Designing a minibinder against a bacterial DUF2203 domain-containing protein

Target sequence: MRLFTVEEARAVLRTLLPEIGRMVAAARRAEQLERRIVAAARTAAKNGHMRDRIPPQDEAGPGELEELRSVLQASLRTIAAAGVEVKDLRRGLVDFPAERAGEVVYLCYEYGEPDIQSWHPADTGYAGRRPLSEF

Starting binder: SKEAAELIRIIMALIAVVGEDSMSEKLREAAAKADGKSEEDITDEDVKAVIKYMSDEDLDVAYLAAKAIDKKAAKLFKKLVKEVKQ

The predicted pose of the binder on its target:
Amino acid sequence: MRLFTVEEARAVLRTLLPEIGRMVAAARRAEQLERRIVAAARTAAKNGHMRDRIPPQDEAGPGELEELRSVLQASLRTIAAAGVEVKDLRRGLVDFPAERAGEVVYLCYEYGEPDIQSWHPADTGYAGRRPLSEF
Amino acid sequence: SKEAAELIRIIMALIAVVGEDSMSEKLREAAAKADGKSEEDITDEDVKAVIKYMSDEDLDVAYLAAKAIDKKAAKLFKKLVKEVKQ
């Protein structure tokens, strides 16, 4: 496990921002497509025929979903290789392992925030985040 | 597994499409618990725990969606439904 200083985490974050952005976009689009495919399946099931066929508008969805999942896997590998943990794909919530007072803690960032501004203990997750002034 | 994780994602999408208020609390809790795991940690038992609370209509919709997305996941789903429903 790589342990980051605040300065190291901020530097790595700047490098990873384009990748986190691609991850977030792909995750949100995948969710939209999944919902469309399920909605089409619900309509097909209620009509009682063509149950093995999803309407043509949704035929592109399974292929695009496969592509988006490939993008997500690549992004996750890149972020993990930097020692960064992804906690929420659609929010772009990432944790940088760090050390405070001899204990492992996490510097946390959510996509859209200007920089790393908070941390949390290992046992509380993002909900227990504290400002860096207390780090 | 990959297939089990895909099934949980499909069920989460079904909950979103149908509406949270239209689904039993136990179904939503079981699905959310499974969805909270890393994809590699989601098991066949996690899927069976959700199937337990799904209506026949929901099972039909989930199966049809799985066939469109990933045929291996659809095959697994059919197997697990049989195991739960006997």
């Amino acid at each position: 496990m790589r342990l980051f200083t605040v300065e190291e985490a901020r530097a790595v974050l700047r490098t990873l921002l384009p990748e986190i952005g691609r991850m977030v976009a792909a995750a949100r689009r995948a969710e939209q497509l999944e919902r469309r495919i399920v909605a089409a399946a619900r309509t097909a099931a209620k009509n009682g025929h063509m149950r093995d066929r999803i309407p043509p508008q949704d035929e592109a969805g399974p292929g695009e979903l496969e592509e988006l999942r490939s993008v997500l896997q690549a992004s996750l590998r890149t972020i993990a290789a930097a020692g960064v943990e992804v906690k929420d794909l659609r929010r772009g919530l990432v944790d940088f392992p760090a050390e405070r007072a001899g204990e492992v803690v996490y510097l946390c960032y959510e996509y859209g925030e200007p920089d790393i501004q908070s941390w949390h203990p290992a046992d509380t997750g993002y909900a227990g985040r504290r400002p860096l002034s207390e780090f | 597994s990959k297939e089990a994780a895909e099934l949980i994602r499909i069920i989460m999408a079904l909950i979103a499409v149908v509406g949270e208020d239209s689904m039993s609390e136990k179904l939503r809790e079981a699905a959310a618990k499974a969805d909270g795991k890393s994809e590699e940690d989601i098991t066949d038992e996690d899927v069976k725990a959700v199937i337990k609370y799904m209506s026949d209509e929901d099972l039909d919709v989930a199966y049809l969606a799985a066939k469109a997305i990933d045929k291996k996941a659809a095959k697994l789903f059919k197997k697990l439904v049989k195991e739960v429903k006997q």

All structures and binding outcomes here are a model's predictions, and none has been measured.

What does E6→M + R9→Q + A65→V do to the starting binder, the first incumbent? Predicted affinity decreases sharply. The model cannot place the variant reliably. The swaps remove the salt bridges from binder E6 to target R69 and from binder R9 to target E34, while valine may crowd target V38, where A65 rests.

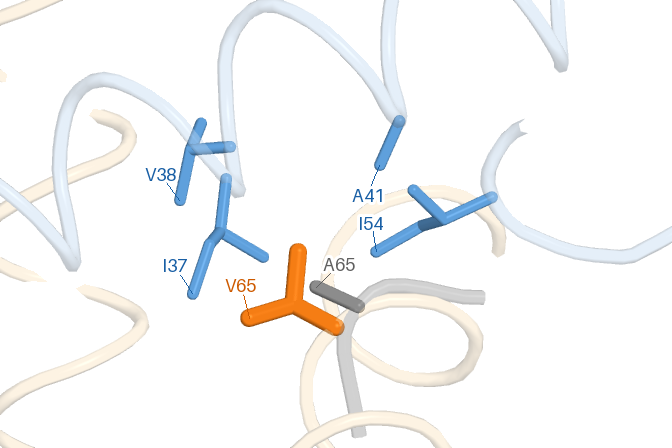
A65→V near target I37, V38 and A41, with the old side chain gray, the new one orange and target residues blue. Here and below, any dashes link polar atoms that lie close in one sampled model; only those that persist from model to model count as bonds in the text.

How does D60→P + L64→G + A68→F compare? The predicted effect is about neutral, so the incumbent stays. Binder position 60 has no lasting contact either way. Glycine gives up most of leucine's contact with target A41, but phenylalanine reaches beyond target I54 to I37 and P62. That added nonpolar contact may offset the loss.

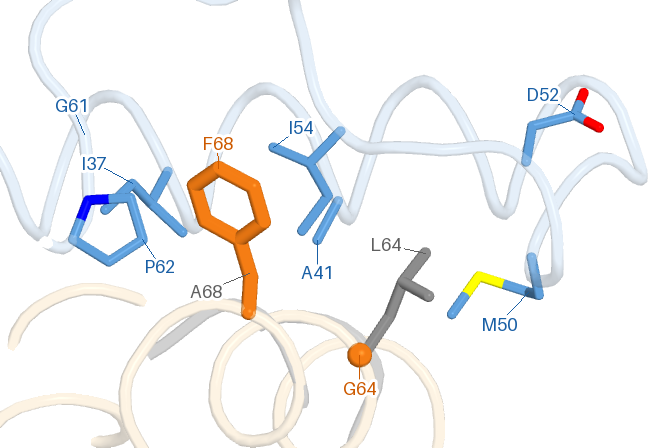
A68→F and L64→G beside target I37, A41, I54 and P62.

What follows from V17→F + E57→M + V61→W? By the model, the variant is far less likely to bind. Its placement is uncertain. In the incumbent, V17 lies against target R35, V38 and A39, and V61 against target A41 and R42. Aromatic rings may be too bulky so close to this target helix.

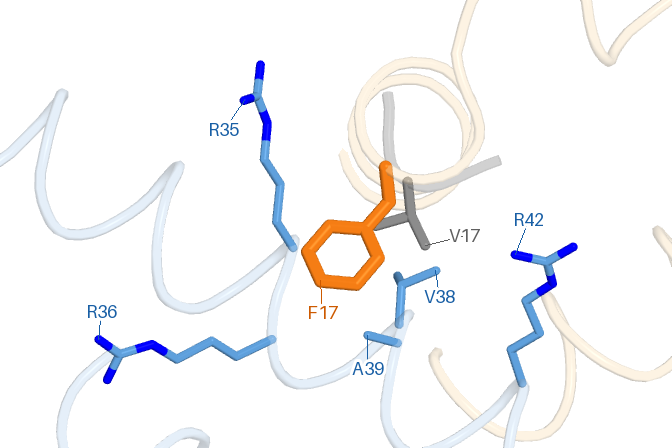
V17→F overlaid on the incumbent's pose, near target R35, V38, A39 and R42.

What about A13→N + E57→W + L64→Y? The predicted effect is strongly negative. No dependable pose emerges. Binder A13 nestles among target E34, R35 and V38, where a larger, polar asparagine may fit poorly, though the two new aromatic residues could also be responsible.

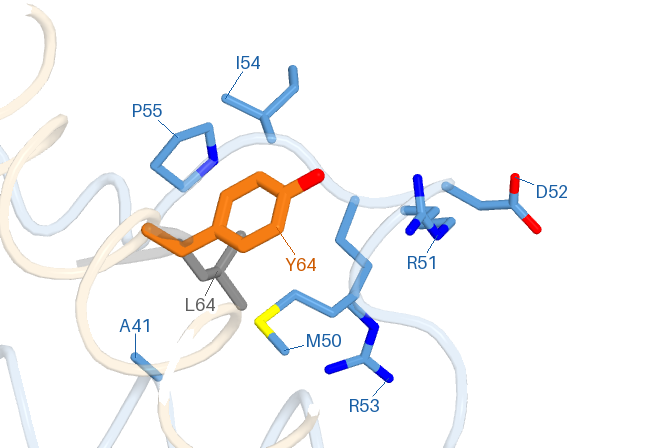
L64→Y near target A41, M50 and I54.

How does the binder fare with R9→W + A13→G + E57→R? Predicted affinity drops steeply, and the model settles on no arrangement. Tryptophan cannot replace R9's salt bridge to target E34. Glycine removes the methyl group that meets target V38, and it tends to weaken helices too.

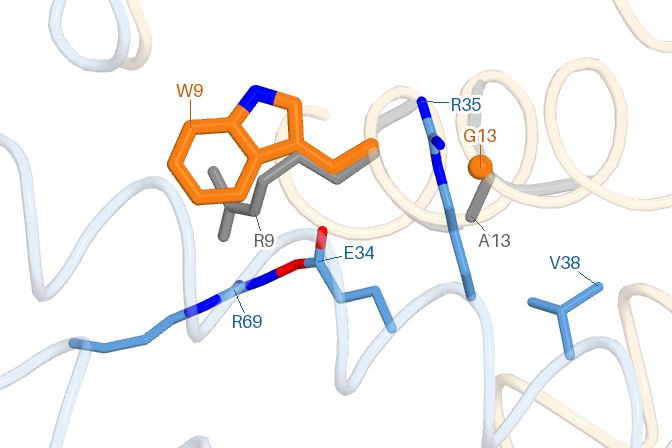
R9→W and A13→G overlaid on the incumbent's pose, near target E34, R35, V38 and R69.

What does the step E20→V + M23→S + V61→I bring? Predicted affinity is essentially unchanged, and the incumbent remains. Neither swapped loop position engages the target steadily, before or after. Isoleucine keeps valine's contacts with target A41 and R42, suggesting room for a little extra bulk, although binder R9 loses some contact with target E34.

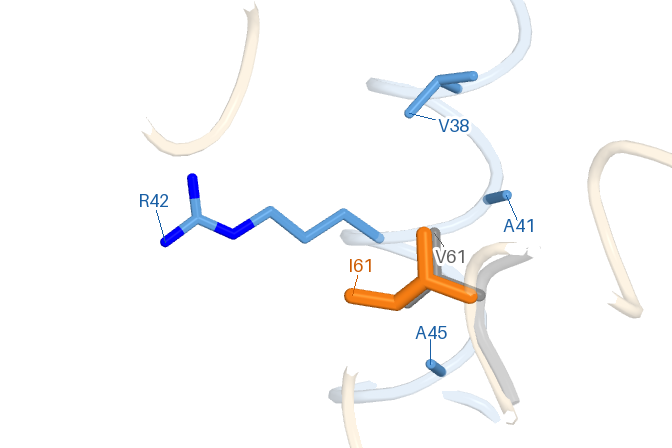
V61→I beside target A41 and R42.

What happens with L14→A + L64→Y + K67→R? The model finds binding much less likely. Tyrosine keeps target A41 and adds M50 and P55, arginine also reaches P55, and binder E57 and D58 gain salt bridges to target R42. Yet A14 only grazes target V38, which leucine covered, and binder R9 is less snug against target E34. Peripheral gains may not repay a central loss.

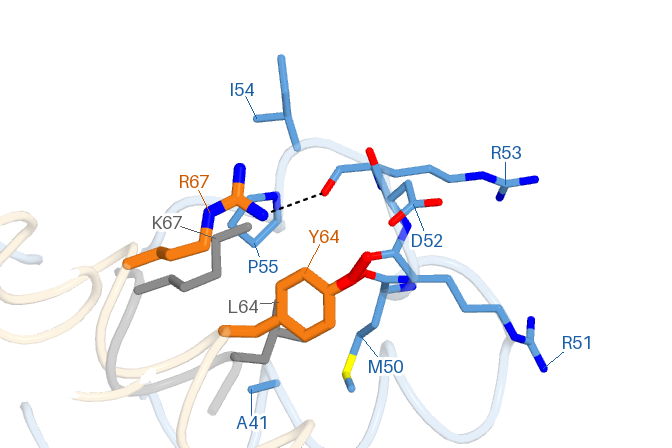
L64→Y and K67→R near target A41, M50 and P55.

Where does E57→M + V61→I + K67→I lead? Predicted affinity falls a long way. The complex is too uncertain to read, and the old contacts explain little: I61 was tolerated earlier, while binder E57 and K67 only brush target K46 and D52, respectively.

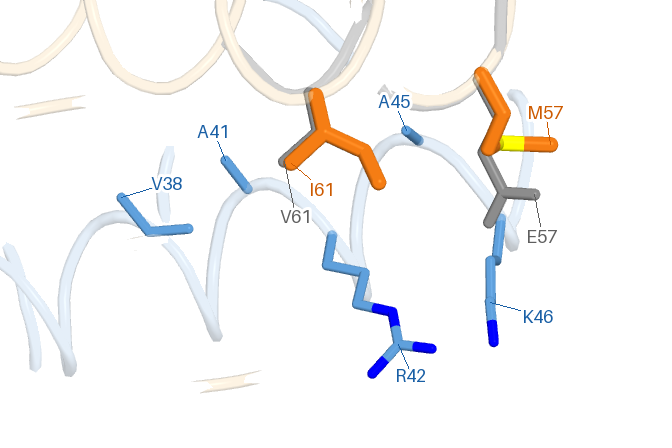
V61→I and E57→M overlaid on the incumbent's pose, near target A41, R42 and K46.

What is the effect of R9→K + A16→E + L64→E? The predicted effect is negative. Binder E16 adds a salt bridge to target R35, but K9 loses the one to target E34, and E64 leaves target A41 for M50. Binder A13 and V17 also lose touch with target E34 and R35, respectively, while binder I69 gains contacts with target E34 and R69. Lysine keeps the charge but apparently cannot stand in for arginine's longer, branched tip here.

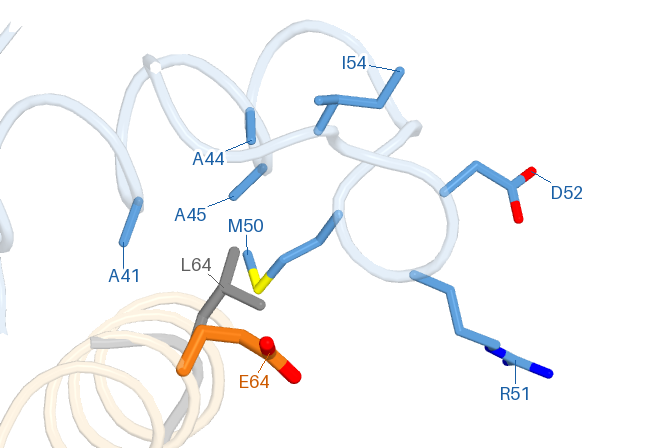
L64→E near target A41, M50 and R51.

How does R9→K + L14→A + E39→R turn out? Predicted affinity decreases greatly, with no trustworthy pose. Binder E39 only skims target Q73. Likelier causes are the swaps at R9, which pairs with target E34, and L14, which shields the nonpolar target V38.

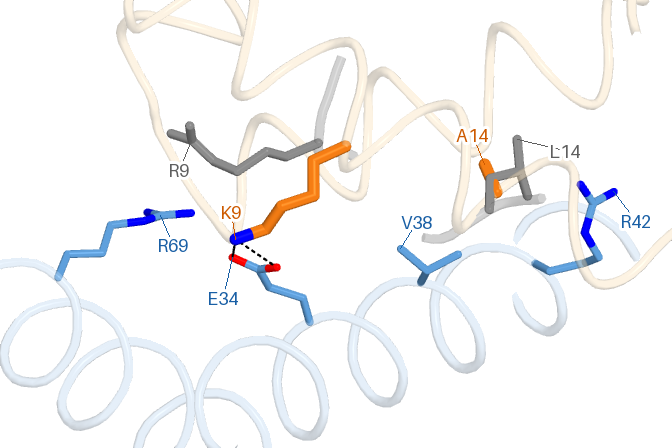
R9→K and L14→A near target E34, V38, R42 and R69.

And E57→D + L64→E + I69→R? This variant is much less likely to bind, by the model. It has no well-defined placement. Binder L64 meets target A41, and binder I69 meets target I37 and L65, so the swaps bring charges to nonpolar surfaces, where burying them is probably costly.

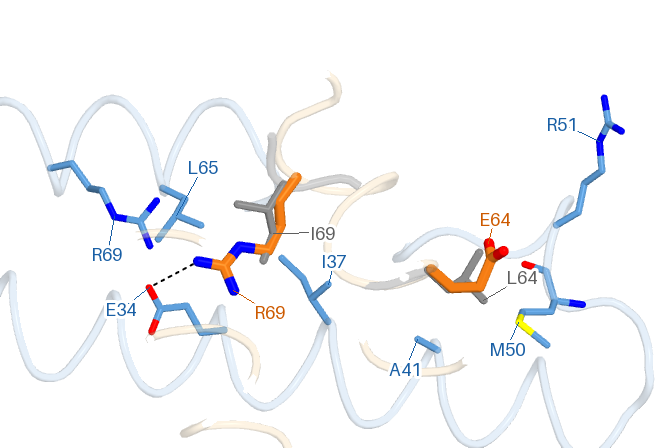
I69→R and L64→E near target I37, A41, L65 and R69.

What comes of R9→Q + L14→F + E57→D? The predicted effect is heavily negative, and the pose is unresolved. Glutamine gives up the charge pairing with target E34. Phenylalanine stays nonpolar, but its rigid ring may not fit over target V38 as leucine does.

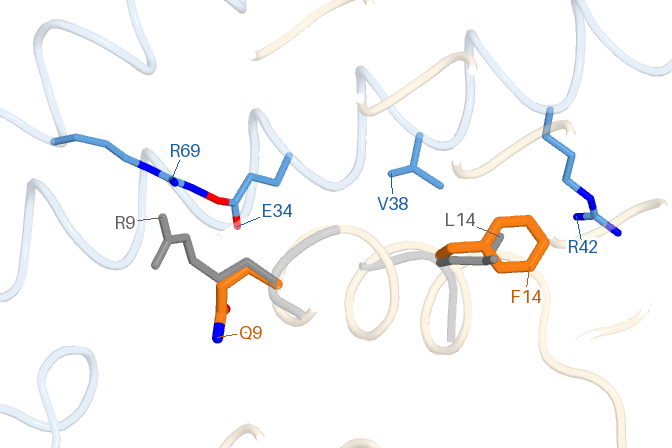
R9→Q and L14→F overlaid on the incumbent's pose, near target E34, V38 and R42.

What does A13→Q + D60→H + K67→F change? Predicted affinity decreases. The binder docks differently, with Q13 on target K87, H60 on target R35 and F67 on target L65 and R69. Glutamine may be too large for alanine's place among target E34, R35 and V38. The starting binder is still the incumbent.

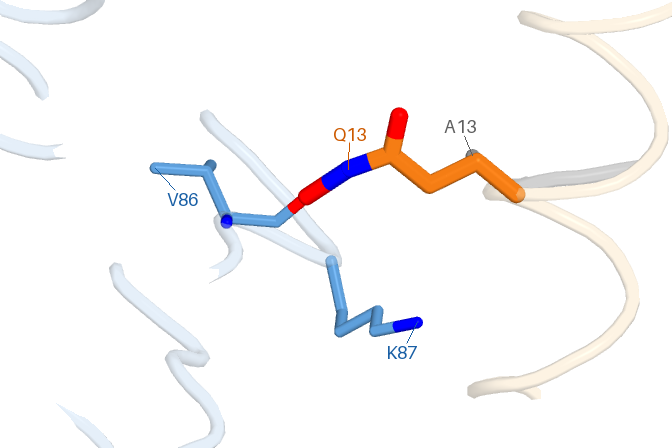
A13→Q near target V86 and K87, with the old binder overlaid on the variant's pose.

How does K2→F + E57→Q + A68→K fare? Predicted affinity increases greatly, and all three swaps enter the new incumbent. Where K2 had no stable partner, F2 lies against target V86, K87 and L89. Binder K68 trades target I54 for I37, and Q57 just brushes target A45. As the pose shifts, binder R9 gains target E31 and R90, despite R90's like charge, and keeps its salt bridge to E34. Binder R9 and A13 sit less closely against target E34, and A16 leaves target R35. An aromatic anchor on a fresh, largely nonpolar patch is a plausible cause, though no variant isolates it.

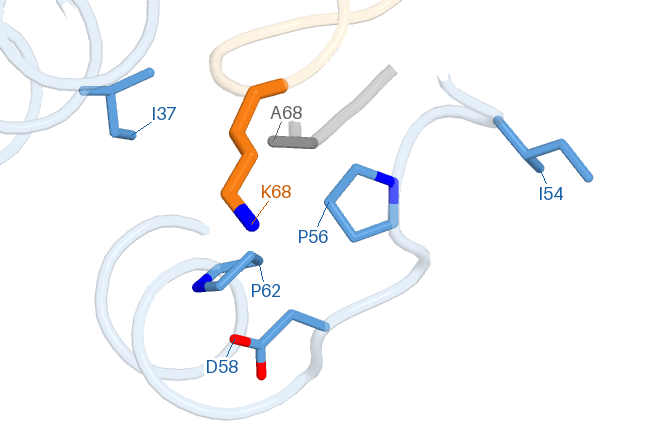
A68→K near target I37, I54 and P62.

Building on that, what does R9→I + S38→L + D70→E do? The model makes binding far less likely. The binder adopts another pose: I9 meets target R69 and has no bridge to E34, while L38 lands on target L76 and R77, away from serine's place near target K87 and Y126. Binder position 70 remains unengaged. Losing arginine may remove a contact that orients the first helix.

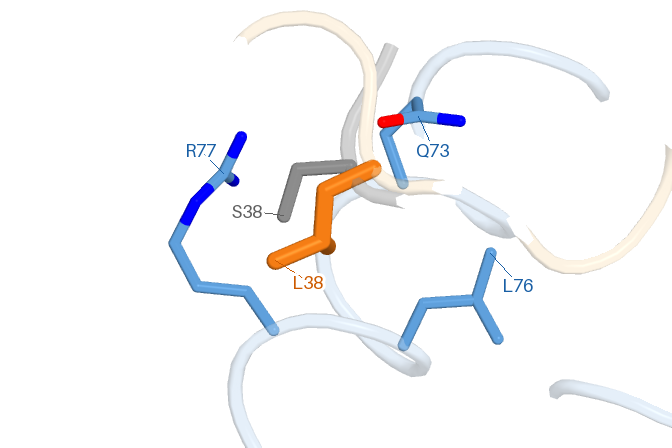
S38→L near target Q73, L76 and R77, with the old binder overlaid on the variant's pose.

What results from E6→H + V18→I + S38→E? The predicted effect is positive, and these swaps carry forward into a new incumbent. Histidine replaces a like-charge pairing with a hydrogen bond to target E34, and I18 keeps valine's contact with target R42. Where serine made only glancing contact, E38 rests on target K87 and L93 and hydrogen-bonds to the backbone of target Y126. Binder L64 gains target R51, while binder I10 leaves target V38. Relieved repulsion and a better-anchored loop may both contribute.

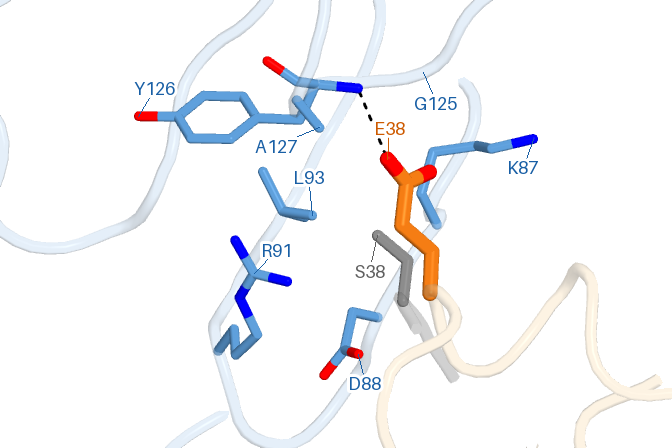
S38→E among target K87, L93 and Y126.

What about A13→G + V61→E + L64→A? Predicted affinity decreases markedly, so the incumbent holds. Binder E61 forms a salt bridge with target R42 but loses A41. Glycine scarcely reaches target R35 and V38, and A64 loses leucine's hold on target R51, D52 and I54. The new charge pair apparently cannot repay the lost close fit.

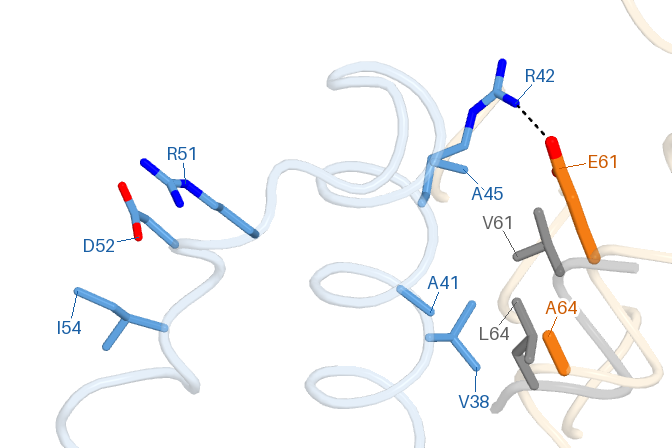
V61→E and L64→A near target A41, R42, R51 and I54.

How does F2→I + L64→R + A65→G compare? The predicted effect is strongly negative, and the swaps are discarded. The model offers no reliable pose. Isoleucine may cover less of target L76, V86, K87 and L89 than the ring does, arginine brings a like charge toward target R51, and glycine removes the methyl resting on target V38.

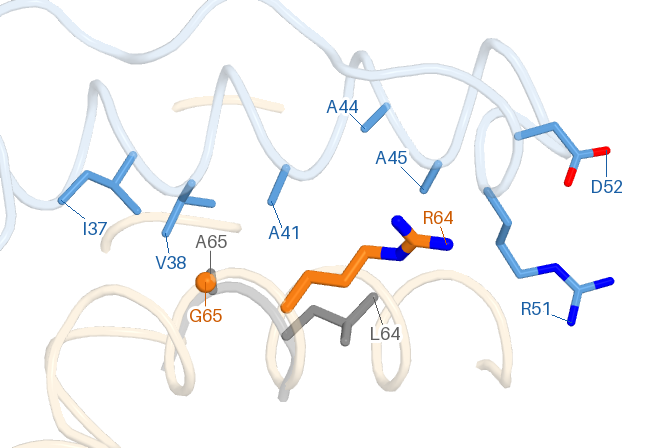
L64→R and A65→G near target V38, A41, R51 and D52.

The best design overall carries K2→F + E6→H + V18→I + S38→E + E57→Q + A68→K. Its modelled interface is confident, and it is predicted to be far more likely to bind than the start.

Final binder: SFEAAHLIRIIMALIAVIGEDSMSEKLREAAAKADGKEEEDITDEDVKAVIKYMSDQDLDVAYLAAKKIDKKAAKLFKKLVKEVKQ

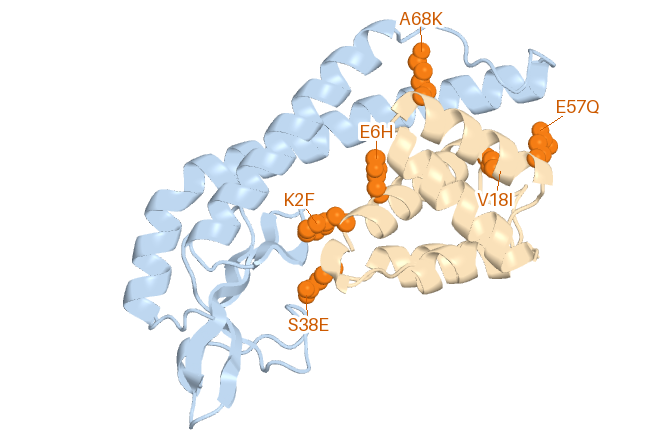
The whole final complex, with the target pale blue, the binder pale orange and side chains that differ from the start as orange spheres.

What does this target want? Every step combines swaps, so single-position preferences are inferences. The predictions favor a close nonpolar fit along the target helix bearing I37, V38, A41 and R42: alanine at binder positions 13 and 65, leucine at 14, and valine or isoleucine at 17, 18, 61 and 69. Leucine suits binder position 64, although glycine is tolerated in a variant that also has F68. Binder K68 lies along target I37 and I54 and pairs with target E59, while binder D60 pairs with target R51.

The predictions also favor an aromatic ring at binder position 2, against target L76, V86 and L89. Target E34 is best met by arginine at binder position 9 and a hydrogen-bonding residue such as histidine at 6. An acidic binder loop, E38 through D41, complements target K87 and R90 with salt bridges and backbone hydrogen bonds.

The predictions argue against replacing binder R9, enlarging or shrinking A13, L14 or A65, putting bulky rings at 17 or 61, and placing charges at 61, 64 or 69. A new salt bridge does not appear to make up for a loosened fit around target V38 and A41.